# Fitting an antibody to a bacterial BolA/IbaG protein

How does an antibody grip a surface where oily side chains sit among polar and charged ones? It has to shield the former from water while giving the latter suitable partners. That is the problem posed by this site on a bacterial BolA/IbaG family iron-sulfur metabolism protein, which spans helix, loop and strand. All structures and binding outcomes here are computed predictions, with no assay behind them.

The target sequence: MIEDLQERIESAIPEAVVEVSGEGNRFEIRVVAQAFEGLSRVKRQQAVYAAIGDLISSGAVHAVTIRALTPAEAG

The starting antibody variable domains: VH: QVQLVQSGAEVKKPGASVKVSCKASGYTFKFYQIHWVRQAPGQGLEWMGYIYPYDGSTKYNEKFKGKATMTSDTSASTAYMELSSLRSDDTAVYYCARSDLETGAFDYWGQGTTVTVSS VL: DIVMTQSPSTLSASVGDRVTITCKASQSISSYLAWYQQKPGKAPKLLISDASNLQSGVPSRFSGSGSGTEFTLTISSLQPDDFATYFCQQTYTNSYTFGQGTKLEIK

Predicted complex (target, then binder):
């Protein structure tokens, strides 16, 4: 599951650096991507939701915490 | 700003059905689950199920399987719940609510729809 | 399903009192617990998510604590606007179970 989440997000968001942790059906996702520049926190979250939407629908992902940052924000 | 507006009160006879609507605004409808919660007169809150408008998938409380049917129309930003084969003990206020995927908490609620079932 | 049990069922208190409402889960729910306030004829209002995270616009006299199976909602100095029914809810599983409610009444 962790590898699947990571692959889906990397495929959907150009040049993203993705860290996924969690167990069961609850995950924390950290995504660093220049593509987030100029996007609100909500818009960044929705980009991740779009990448994993079928996993949310199936219940494989019940809850997710998303930290979506630009490289500048990540330091 | 996020808002959920429900359809008006309904009075029905036993055996009829009712369809309650919940129109969402102020956010991207398809990415957030819409839950339905029942409150019988003088009673507590009872979770009935949710719909995820992203693909129309649903999850029902077992108590309400066969009684409730949840659908959505993403182009109208509206969720629906239909109750079938109404009985007097289906008399309640029915709420829609949006959940946050991070916490699962219901951060925005509709105003409620009173459904009264009487002969 | 996870059973959520609130205590007390009814609580009488005076303006200015510190009040505490307890919610117990039948199994561990980590910190996935929400608190709601409901006034007669109104929809519930979210006060606290994740056991302790105060929602925007909620007065700071409200606080939540706990993890695992025991959780508390505390009102540090009761105001007239706080007389209502309070519900806890577990958000740990896809059953989203509510507690039975605690009615907070003026003494």
């Amino acid at each position: 599951m962790i590898e699947d989440l990571q692959e889906r997000i990397e495929s959907a968001i150009p040049e993203a650096v993705v860290e996924v942790s969690g167990e069961g059906n609850r995950f924390e996702i950290r995504v660093v991507a220049q593509a987030f520049e100029g996007l609100s926190r909500v818009k960044r979250q929705q980009a991740v939701y779009a990448a994993i939407g079928d996993l949310i629908s199936s219940g494989a992902v019940h809850a997710v915490t998303i930290r979506a940052l630009t490289p500048a924000e990540a330091g | 700003q996020v808002q959920l507006v429900q359809s008006g009160a309904e009075v029905k006879k036993p055996g009829a059905s009712v369809k309650v609507s919940c129109k969402a605004s102020g956010y991207t409808f398809k990415f957030y689950q819409i839950h339905w919660v029942r409150q019988a007169p003088g009673q507590g809150l009872e979770w009935m199920g949710y719909i995820y408008p992203y693909d129309g998938s649903t999850k029902y409380n077992e108590k309400f399987k066969g009684k409730a049917t949840m659908t959505s129309d993403t182009s109208a930003s509206t969720a629906y719940m239909e109750l079938s084969s109404l009985r007097s003990d289906d008399t309640a206020v029915y709420y829609c609510a949006r959940s946050d995927l991070e916490t699962g908490a219901f951060d925005y609620w509709g105003q409620g729809t009173t459904v009264t079932v009487s002969s | 399903d996870i059973v959520m049990t609130q205590s007390p069922s009814t609580l009488s208190a005076s303006v200015g009192d510190r009040v505490t409402i307890t919610c117990k889960a039948s199994q561990s729910i980590s910190s996935y617990l929400a608190w709601y306030q409901q006034k007669p004829g109104k929809a519930p209002k979210l006060l606290i998510s994740d056991a302790s995270n105060l929602q925007s616009g909620v007065p700071s006299r409200f606080s939540g604590s706990g993890s695992g199976t025991e959780f508390t909602l505390t009102i540090s100095s009761l105001q007239p606007d706080d007389f209502a029914t309070y519900f806890c809810q577990q958000t740990y599983t896809n059953s989203y179970t509510f507690g039975q409610g605690t009615k907070l009444e003026i003494k």

Numbering runs sequentially along each chain. Each variant is built on and compared with the current lead, initially the starting design.

## The second heavy-chain loop and the target helix

What does heavy-chain Y to N at position 52 do? It is predicted to weaken binding sharply. The tyrosine rests against target I56 and S57, while the asparagine variant cannot be placed reliably. A small amide probably cannot replace the ring's broad packing surface.

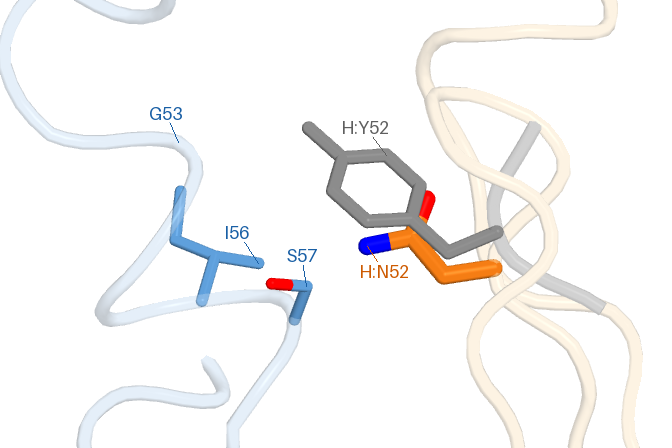
Heavy-chain Y to N at position 52 near target G53, I56 and S57, with the old side chain gray, the new one orange and target residues blue. Each close-up shows one of several predicted models, with close polar atoms joined by dashes; the text follows the consensus of the predictions, so the two can differ.

And heavy-chain D to S at position 55? Predicted binding is much weaker. The aspartate hydrogen-bonds to target S57. Serine may be too short to do so, although this variant's modelled arrangement is uncertain.

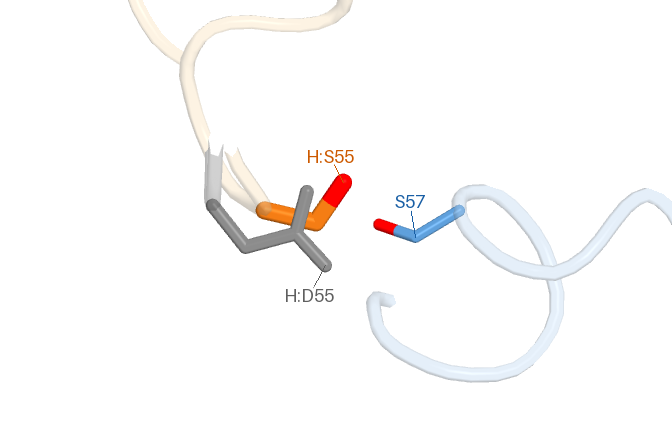
Heavy-chain D to S at position 55, overlaid on the earlier design's pose beside target S57.

## The third heavy-chain loop

How does heavy-chain G to V at position 104 fare? The swap is predicted to strengthen binding greatly. Glycine makes no lasting contact, whereas valine nestles against target H62 and A63, plausibly filling space where a loop becomes a strand. This variant becomes the current lead.

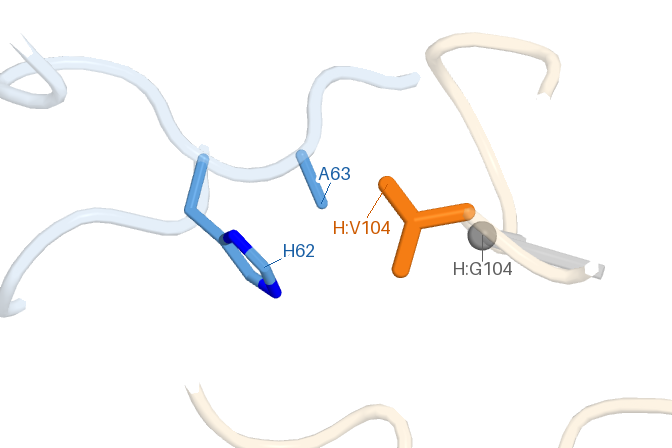
Heavy-chain G to V at position 104, with target H62 and A63.

## Along the helical face

What follows from heavy-chain S to E at position 57? Predicted binding falls steeply. The serine only grazes the target's own S57, and the glutamate variant has no dependable pose. Its length or charge may be hard to accommodate.

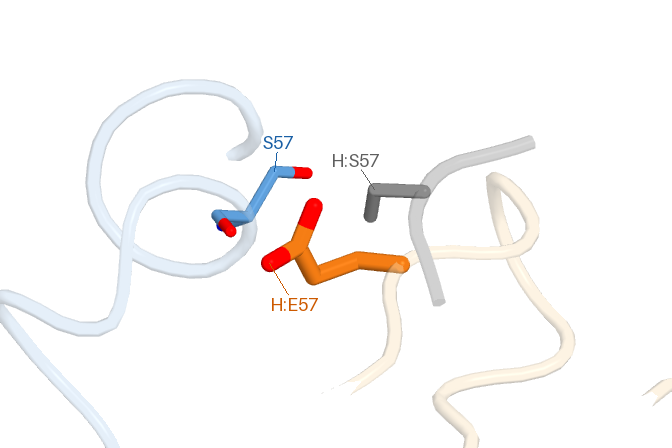
Heavy-chain S to E at position 57, beside target S57.

What about heavy-chain S to Y at position 57? This is also predicted to weaken binding greatly. The ring meets target S57 and S58, and heavy-chain Y50 gains a hydrogen bond to the target S57 backbone, but heavy-chain Y32 loses its packing against target Y49. Bulk here may shift the fit elsewhere.

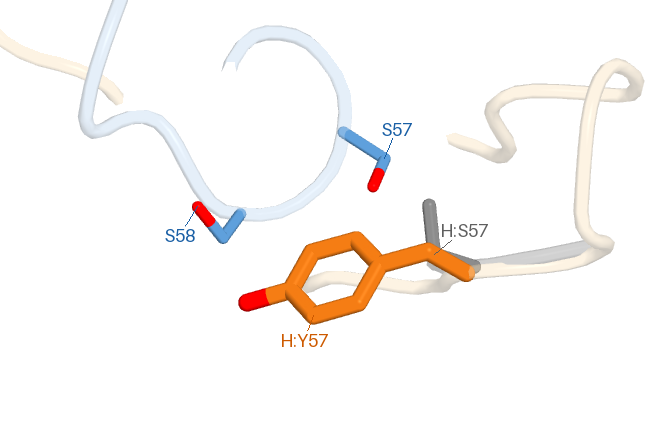
Heavy-chain S to Y at position 57, with target S57 and S58.

What happens with two heavy-chain swaps, Q to K at position 33 and Y to F at position 54? Together they are predicted to strengthen binding. Position 33 brushes target I56 either way. At position 54, the ring gives up a hydrogen bond to the target A50 backbone and packs against A50 as well as G53. A nonpolar ring may suit these small residues, but neither swap is tested alone. Both join the current lead.

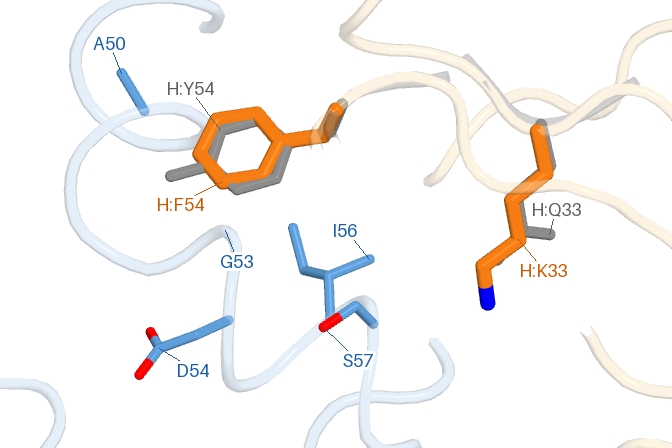
Heavy-chain Q to K at position 33 and Y to F at position 54, near target A50, G53 and I56.

Does heavy-chain S to A at position 57 matter? Predicted binding is essentially unchanged. Alanine turns a glancing touch on target S57 into packing, suggesting that the hydroxyl is dispensable. The current lead keeps serine.

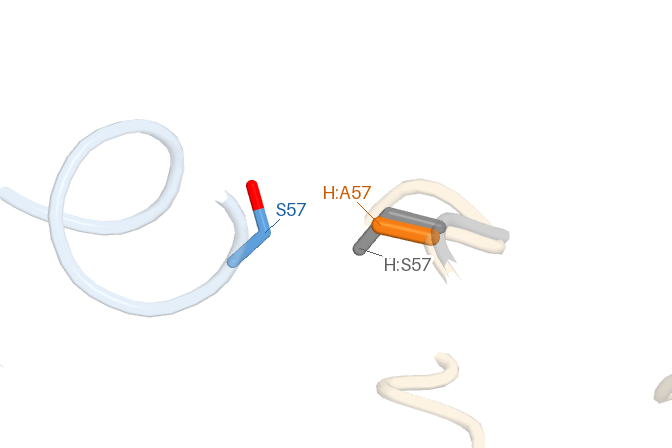
Heavy-chain S to A at position 57, beside target S57.

How do heavy-chain Y to W at position 32 and D to N at position 55 work together? They are predicted to weaken binding. Tryptophan loses tyrosine's hydrogen bond to target Q46 and its packing against Y49. Asparagine bonds to target D54 as well as S57, and heavy-chain T28 and K33 gain contacts. The losses may outweigh these gains, though the swaps' effects cannot be separated.

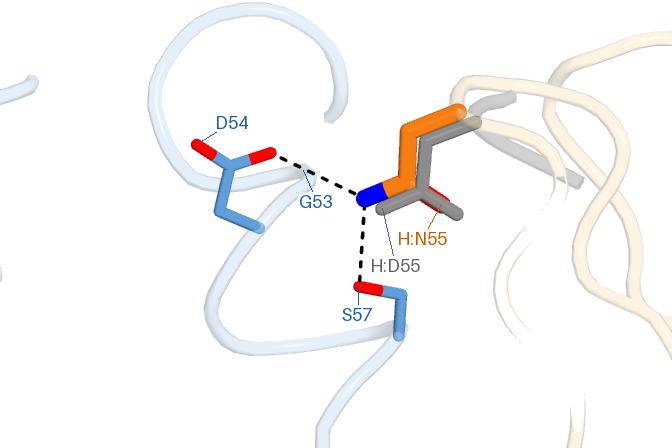
Heavy-chain D to N at position 55, with target G53, D54 and S57.

What of heavy-chain Y to H at position 32 with F to Y at position 54? Binding is predicted to be far weaker. Histidine holds neither target Q46 nor Y49, and the restored tyrosine packs against G53 but not A50. Heavy-chain L101 also loses contact with target I56. Reduced nonpolar packing may be responsible, despite new hydrogen bonds elsewhere.

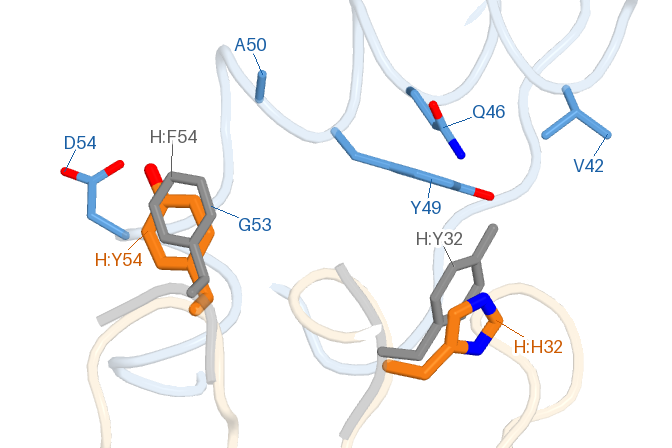
Heavy-chain Y to H at position 32 and F to Y at position 54, near target Q46, Y49, A50 and G53.

## Where the target loop meets the strand

What comes of heavy-chain V to G at position 104 with light-chain N to S at position 53? The pair is predicted to weaken binding. Valine's contacts with target H62 and A63 vanish, as does light-chain Y96's packing against H62. Light-chain position 53 makes no stable contact in either form, so losing valine is the likelier cause.

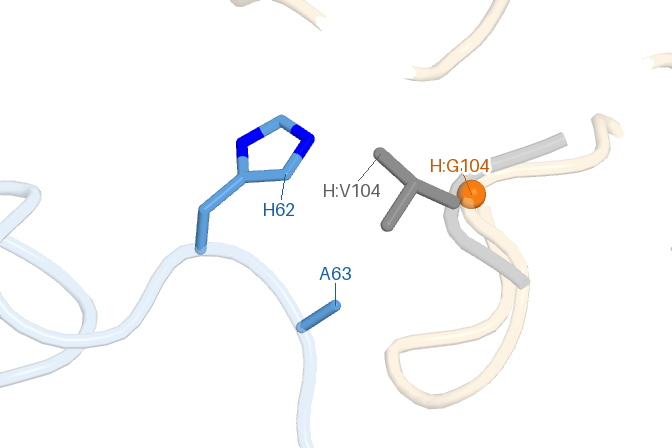
Heavy-chain V to G at position 104, with target H62 and A63.

And heavy-chain V to P at position 104? Predicted binding weakens. Proline reaches target H62 but not A63, and heavy-chain Y32 stops packing against target Y49. The constrained ring seems to fill this space less well.

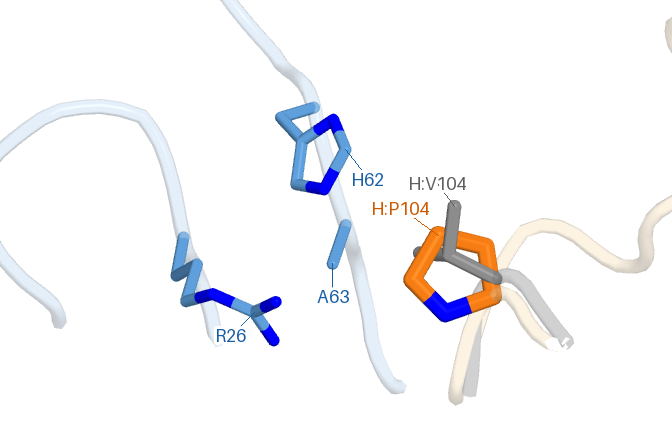
Heavy-chain V to P at position 104, near target R26, H62 and A63.

## The two ends of the helical face

What does heavy-chain S to G at position 57 bring? It is predicted to strengthen binding. Glycine, like serine, only skims target S57, so local contact does not explain the gain. Heavy-chain K33 now packs against target I56 and bonds to its backbone, while heavy-chain T28 trades its hydrogen bond to target Q46 for packing. Heavy-chain Y32 and E102 lose some packing. Glycine may let the loops settle differently, and it enters the current lead.

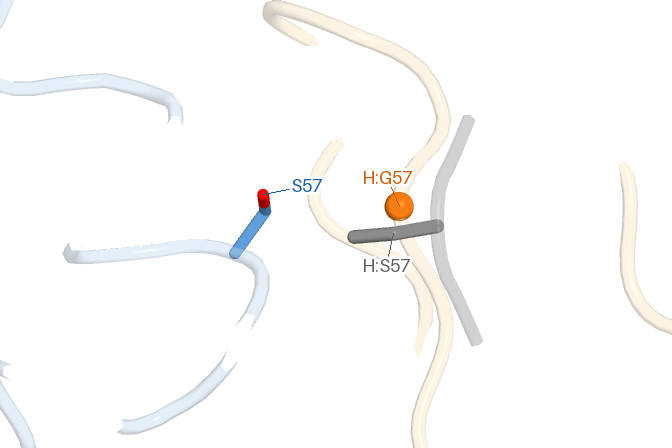
Heavy-chain S to G at position 57, beside target S57.

How does heavy-chain F to K at position 31 turn out? It is predicted to weaken binding severely. Phenylalanine spans target Q46, Y49 and A50. Lysine keeps only Y49 and adds a hydrogen bond to Q45, apparently poor compensation for a broad hydrophobic ring.

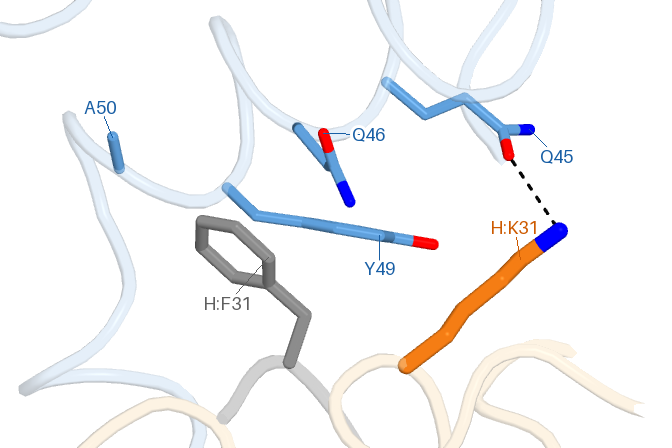
Heavy-chain F to K at position 31, with target Q45, Q46, Y49 and A50.

What if heavy-chain Y to H at position 32 accompanies G to A at position 57? Predicted binding declines. Histidine loses tyrosine's faint contacts with target V42 and Q46, while alanine presses more closely on target S57. Light-chain N94 loses a bond to the target G59 backbone and its packing against H62. Either swap could be responsible.

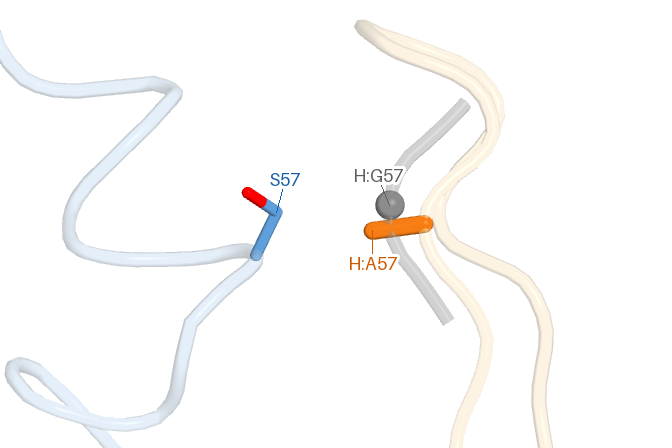
Heavy-chain G to A at position 57, beside target S57.

## The third light-chain loop

Does light-chain T to S at position 93 change anything? Predicted binding stays about level, and threonine remains. Both residues merely brush target H62, so the extra methyl group probably contributes little.

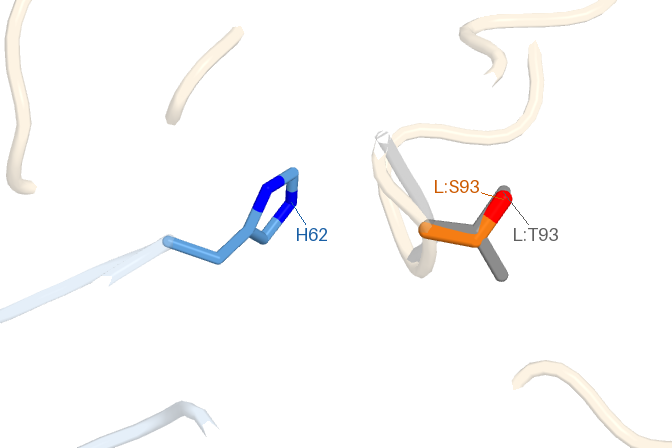
Light-chain T to S at position 93, beside target H62.

What results from heavy-chain V to H at position 104 with light-chain Y to W at position 92? The combination is predicted to weaken binding greatly. Histidine keeps target A63 but loses H62. Tryptophan packs against target R26 and bonds through its backbone to R26 and H62, which tyrosine only grazes, yet heavy-chain K33 and light-chain T91 each lose a hydrogen bond. The larger, more polar histidine may fit poorly, though tryptophan could share the blame.

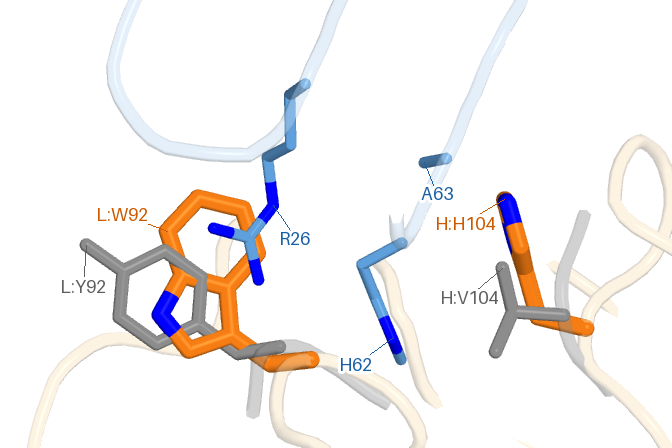
Heavy-chain V to H at position 104 and light-chain Y to W at position 92, near target R26, H62 and A63.

## The whole interface

The best design carries four heavy-chain swaps: Q to K at position 33, Y to F at position 54, S to G at position 57 and G to V at position 104. It is predicted to bind far more strongly than the start, with a confidently modelled interface.

Its sequence: VH: QVQLVQSGAEVKKPGASVKVSCKASGYTFKFYKIHWVRQAPGQGLEWMGYIYPFDGGTKYNEKFKGKATMTSDTSASTAYMELSSLRSDDTAVYYCARSDLETVAFDYWGQGTTVTVSS VL: DIVMTQSPSTLSASVGDRVTITCKASQSISSYLAWYQQKPGKAPKLLISDASNLQSGVPSRFSGSGSGTEFTLTISSLQPDDFATYFCQQTYTNSYTFGQGTKLEIK

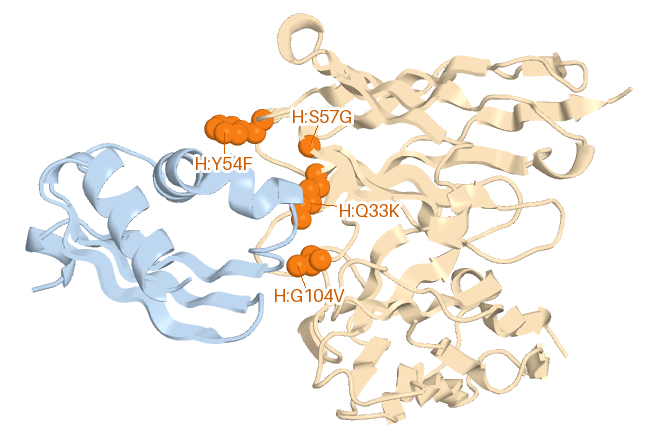
The final complex, with the target pale blue, the antibody pale orange and side chains that differ from the start as orange spheres.

The predictions favor aromatic rings at heavy-chain positions 31, 52 and 54 along the target's helical face, with heavy-chain D55 bonding to target S57. They also favor compact, hydrophobic valine at heavy-chain position 104 against target H62 and A63, and a tiny residue at heavy-chain position 57, preferably glycine.

Other modelled contacts go untested by swaps. Heavy-chain L101 packs against target Y49 and I56 and pairs backbones with V64, heavy-chain E102 forms a salt bridge with target R41, and light-chain T91, N94 and Y96 surround target H62.

On the heavy chain, the predictions argue against bulk at position 57, trading the rings at 31 or 52 for polar side chains, and shortening D55. Tyrosine looks the safer choice at heavy-chain position 32, although its replacements appear only in paired swaps.